The surface that this binder covered on small ribosomal subunit protein uS9 was formed by helices and their adjoining loops. It offered a hydrophobic patch of leucine, valine, phenylalanine and proline, along with several acidic glutamates and a few lysines. Every structure and binding effect described here came from computation rather than experiment.

The target had this sequence: MEVLNAIGRRKTSVARVYLQSGKGSIVVNGLDFKTYFKTEPLQISVESPLNLVAEAGKYDINVNVQGGGVTGQAEAIRLGIARALVLVNSEFKSPLRKEGLMTRDSRMVERKKYGKRKARKRFQFSKR

The starting design was a 71-residue helical minibinder: ESELERRRREFEESMARRLGEPSPEMRAAIRFHLREQHGSISQIRSLAALSLRQQRTALRFMERNYRKAQQ

The binder's fourth helix covered the hydrophobic patch. Its Phe61 lay against target Val53, Phe92 and Pro95, while its Gln54, Thr57 and Ala58 gathered around target Leu52. On either side, binder Arg53 and Arg64 formed salt bridges with target Glu99 and Glu91. From the third helix, binder Ser42, Arg45 and Ser46 made polar contacts with target Lys34, Glu40 and Glu47. Each trial began from the best design so far, called the parent sequence.

In trial 1, S40D+R64H ranked lower than the starting design. Binder Arg64 had paired with target Glu91, whereas the shorter, mostly uncharged histidine only grazed it, and the new Asp40 hardly reached target Lys34. The salt bridge from binder Arg45 to target Glu40 also disappeared. Losing these charge pairs was a plausible cause, and the changes were dropped.

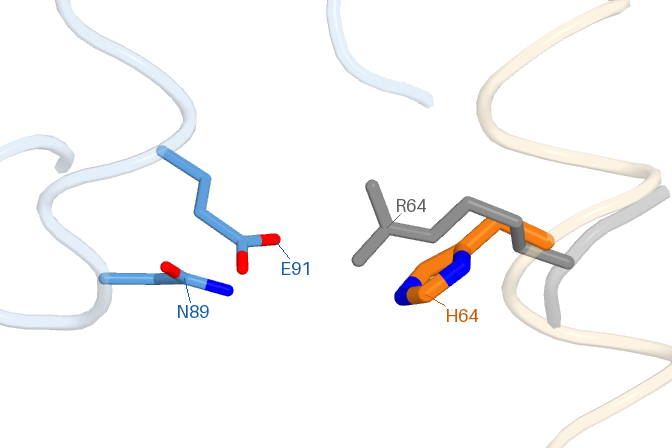
R64H is shown near target Asn89 and Glu91, with the old side chain gray, the new one orange and target residues blue. These views use one predicted model apiece and draw its polar contacts as dashes; only those that persist from model to model count as bonds in the text.

Trial 2, Q37R+T57I, left predicted affinity about the same. Binder Gln37 had only brushed target Ala56, but arginine stretched along the Ala56 to Lys58 loop and hydrogen bonded to the Gly57 backbone. Binder Ile57 kept threonine's contact with target Leu52 and added Glu99. Hydrogen bonds to target Lys34 and Glu99 were lost elsewhere, perhaps offsetting these gains, and the parent sequence stood.

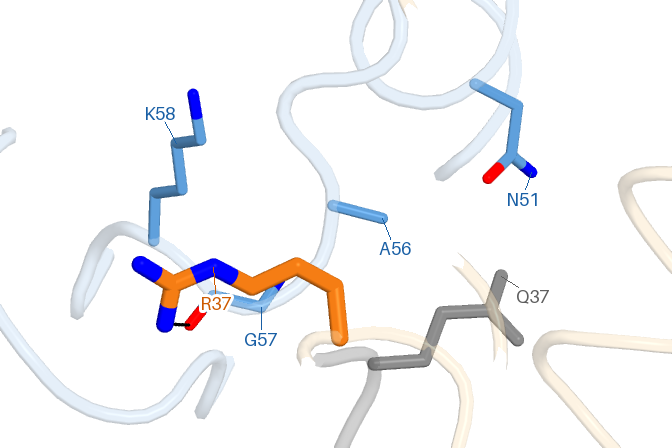
Q37R is shown with target Asn51, Ala56, Gly57 and Lys58.

With P22L+T57I in trial 3, predicted affinity fell sharply. Binder Pro22 had occupied a loop without lasting target contact, and Thr57 had rested on target Leu52. The variant could not be placed reliably on the target, so no contacts were available to explain the fall, and it was discarded.

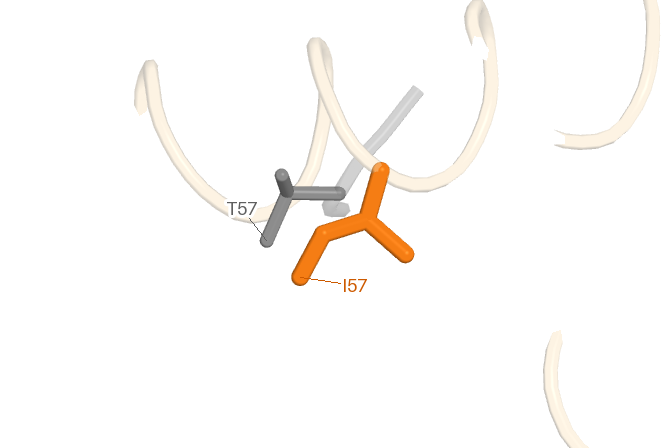
T57I is shown with the old binder laid onto the new pose.

Trial 4, R8Y+Q37R+T57I, ranked about level with the parent sequence and was not kept. Binder position 8, in the first helix, made no stable contact as either residue. Binder Arg37 hydrogen bonded to the backbone of target Ala54 and Ala56 but approached the positive Lys58, and Ile57 again spanned target Leu52 and Glu99. Binder Asn65 lost its own bond to target Ala54, so contacts again seemed to have been traded.

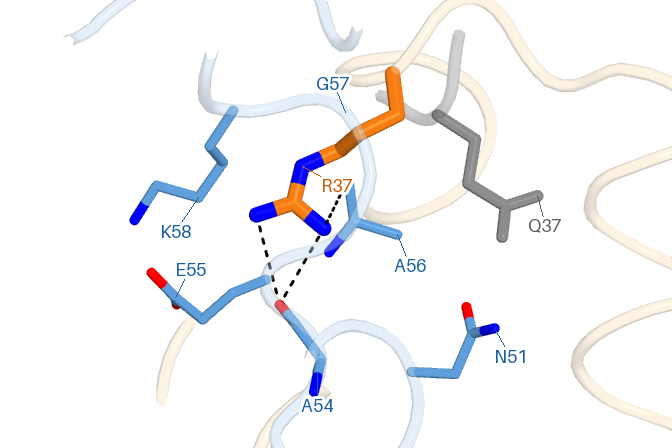
Q37R is shown with target Asn51 and the loop from Ala54 to Lys58.

In trial 5, M26E+T57I+E63L was predicted to be helpful, and all three changes entered the parent sequence. Binder positions 26 and 63 had no persistent target contact before or after. Ile57, larger and less polar than threonine, touched target Glu99 as well as Leu52, although neighboring binder Ala58 lost its hold on Leu52. Isoleucine suited this patch chemically, but earlier combinations containing it had brought no gain, so it could not be credited alone.

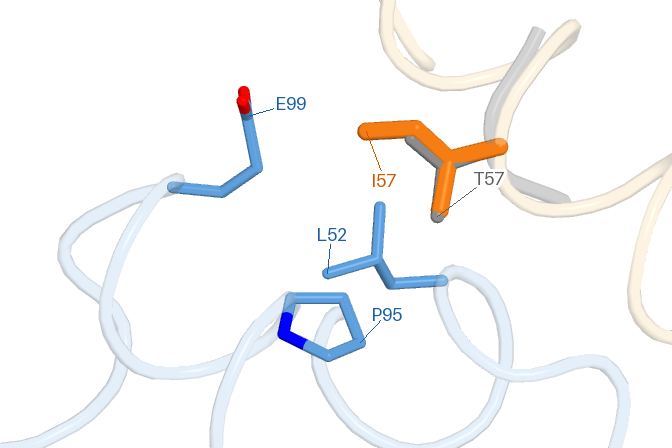
T57I is shown with target Leu52, Pro95 and Glu99.

Trial 6, H33Q+F61V, ranked far lower and was rejected. Binder His33, in the second helix, had rested against target Ala54, and Phe61 had covered target Val53, Phe92 and Pro95. No dependable bound arrangement emerged for the variant. Valine was probably too small to replace the aromatic ring, though losing the histidine may also have mattered.

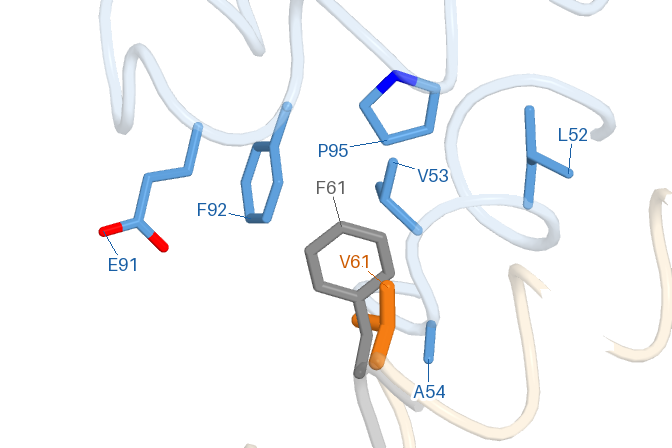
F61V is shown with target Leu52, Val53, Phe92 and Pro95 among its neighbors.

H33K+F61V, in trial 7, was predicted to be very harmful, leaving the parent sequence unchanged. The same histidine and phenylalanine were removed, and the binder's placement was again uncertain. Lysine rescued the pair no more than glutamine had, which still left the two positions' effects unseparated.

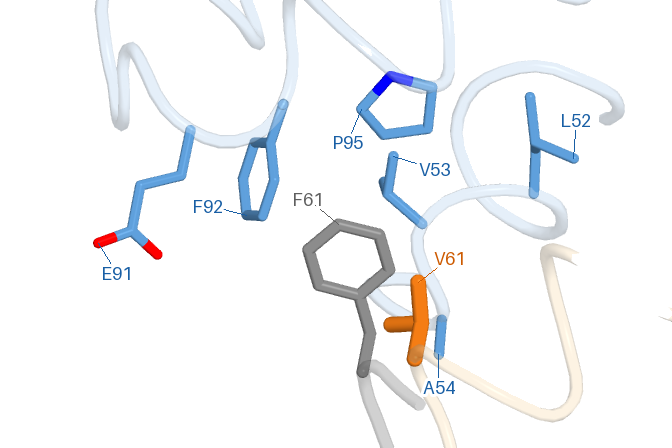
F61V is shown beside target residues including Val53, Ala54, Glu91 and Phe92.

Trial 8 introduced Q43V+Q54R, and predicted affinity fell. Binder Gln43, in the third helix, had skimmed several target residues, whereas valine settled against Ala56. Binder Arg54 kept glutamine's contacts with target Leu52 and Glu99, gaining a salt bridge to Glu99 and bonding to its backbone. These apparently favorable contacts did not explain the fall. Elsewhere, binder Gln37 lost target Ala56 and binder Arg45 came near the like-charged target Lys34, which may have contributed. Neither change was retained.

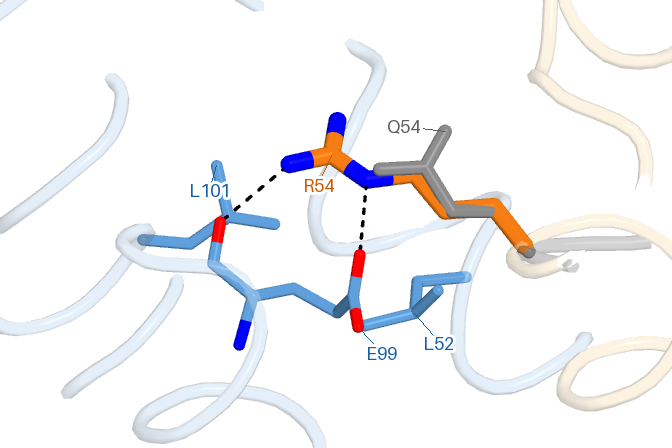
Q54R is shown with target Leu52, Glu99 and Leu101.

In trial 9, Q54Y+I57F ranked much lower and was set aside. Binder Gln54 and Ile57, one helical turn apart, had both fitted against target Leu52 and Glu99, with glutamine also hydrogen bonding to Glu99. Two aromatic rings may have overcrowded that space, but the modelled complex was too uncertain to show it.

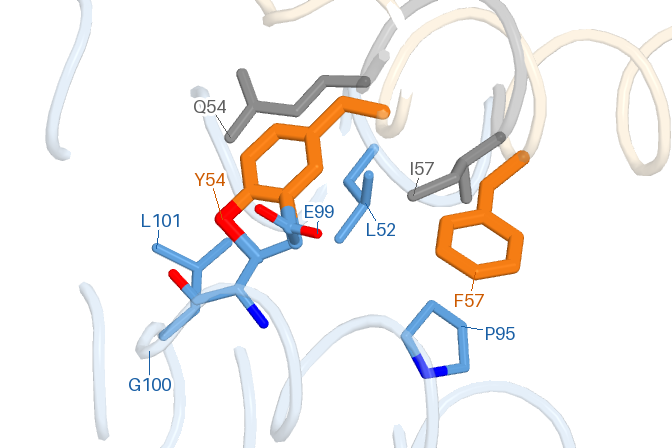
Q54Y+I57F is shown with target Leu52, Pro95, Glu99, Gly100 and Leu101.

With Q37R+L52V in trial 10, predicted affinity rose, and both changes were carried forward. Binder position 37 exchanged glutamine's contact with target Ala56 for arginine's with Lys58, despite the like charges. The binder's own residue 52 had no regular target partner as leucine or valine, and its Arg45 and Ser46 lost some contacts. The interface thus offered no clear explanation, and earlier combinations with Q37R had been neutral.

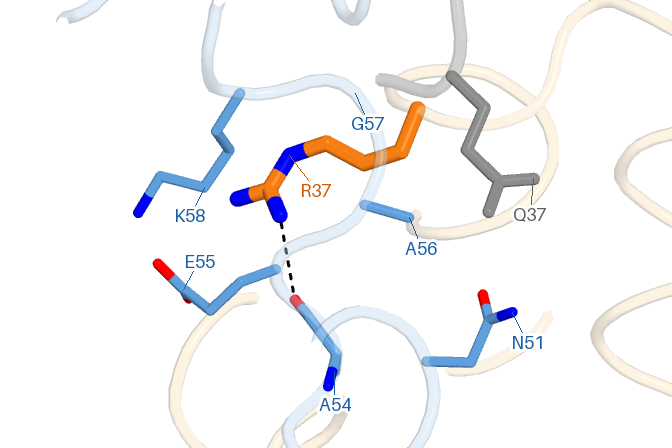
Q37R is shown beside target Asn51, Ala54, Glu55, Ala56, Gly57 and Lys58.

Trial 11, G39A+I41P, ranked higher and became the parent sequence. Neither binder position engaged the target directly, before or after. However, binder Arg37 gained a hydrogen bond to the target Ala56 backbone and contact with Gly57, while binder Arg45 again lay against target Glu40. Alanine restricts a backbone more than glycine does, and proline often suits the start of a helix, so the pair may have steadied the turn into the third helix.

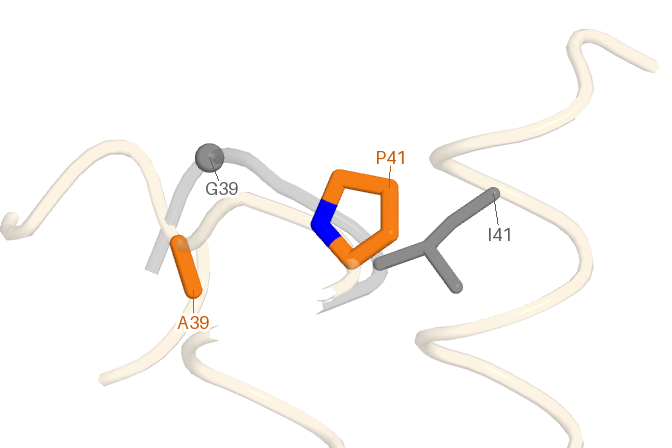
G39A+I41P is shown, with no target residue close enough to be drawn.

In trial 12, R45K+Q54H+A58M was predicted to be harmful and was not adopted. Binder Lys45 preserved the salt bridge to target Glu40 but lacked arginine's close fit there and its hydrogen bond to target Gln43. Binder His54 reproduced glutamine's contacts, and Met58 leaned on target Asn51 and Ala54, which alanine had scarcely reached. Binder Ala49 lost target Ile44, while binder Arg53 neared the positive target Lys98. Lysine's poorer hydrogen bonding or a shift forced by the bulkier methionine could have been responsible.

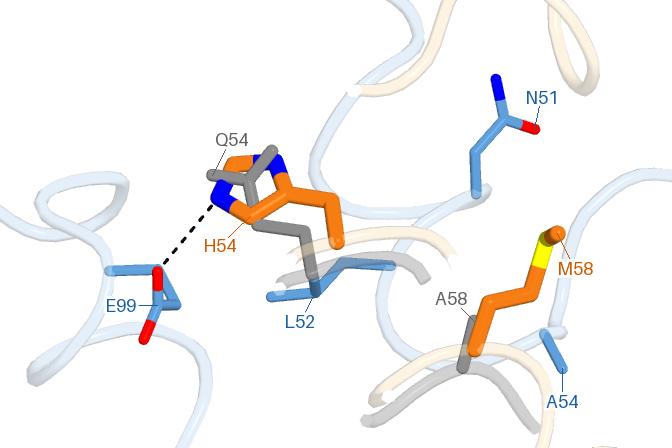
Q54H+A58M is shown with target Asn51, Leu52, Ala54 and Glu99.

Trial 13 combined Q54M+F61V, and predicted affinity fell steeply. Methionine could not replace the hydrogen bond from binder Gln54 to target Glu99, and valine removed the ring covering the hydrophobic patch. The variant had no trustworthy placement and was dropped. Every combination containing F61V had fared this way, which implicated the loss of Phe61 without isolating it.

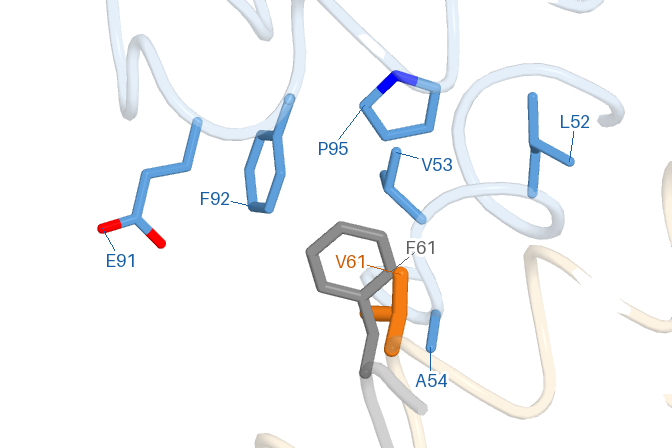
F61V is shown near target residues including Val53, Phe92 and Pro95.

In trial 14, P22L+K68E ranked slightly higher and was kept. Neither binder position touched the target consistently, before or after, and binder Arg45 lost its close fit against target Glu40, so contacts did not account for the small gain. Leu22 and Ile57 had ranked far lower together in trial 3, suggesting that their effect depended on the surrounding sequence.

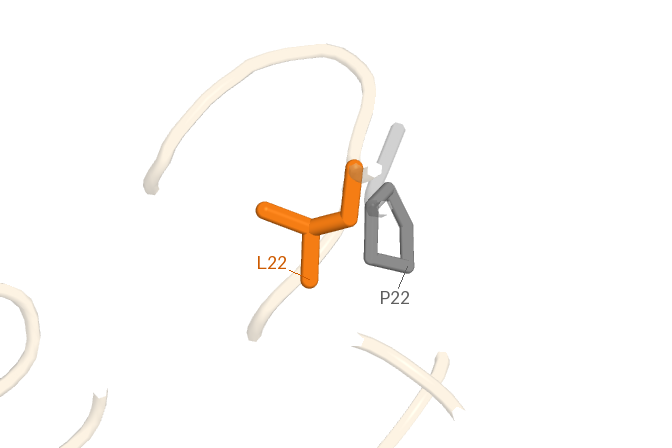
P22L is shown, with no target residue near enough to be drawn.

The best design overall carried P22L+M26E+Q37R+G39A+I41P+L52V+T57I+E63L+K68E, ranked far higher than the start and had a confidently predicted interface. Its sequence was: ESELERRRREFEESMARRLGELSPEERAAIRFHLRERHASPSQIRSLAALSVRQQRIALRFMLRNYREAQQ

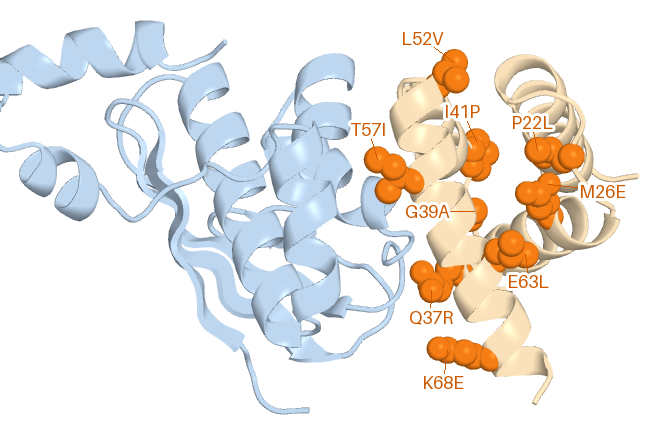
The whole final complex is shown with the target pale blue, the binder pale orange and side chains that differ from the start as orange spheres.

Against this target, the predictions favored a binder with an aromatic Phe61 over target Val53, Phe92 and Pro95, and with hydrogen-bonding Gln54, aliphatic Ile57 and small Ala58 around target Leu52. They favored binder arginines at 45, 53 and 64 facing target Glu40, Glu99 and Glu91, and, in combination with other changes, Arg37 along the backbone of the target loop. Binder Ser42 and Ser46 supplied hydrogen bonds, and Leu47, Ala49 and Leu50 nonpolar contacts, though none of these was varied. Changes outside the interface also counted, notably Ala39 with Pro41 at the entry to the third helix. The predictions disfavored combinations that shrank Phe61, put aromatic rings at both 54 and 57, or replaced His33, Arg45, Gln54 or Arg64, even when new contacts appeared in return.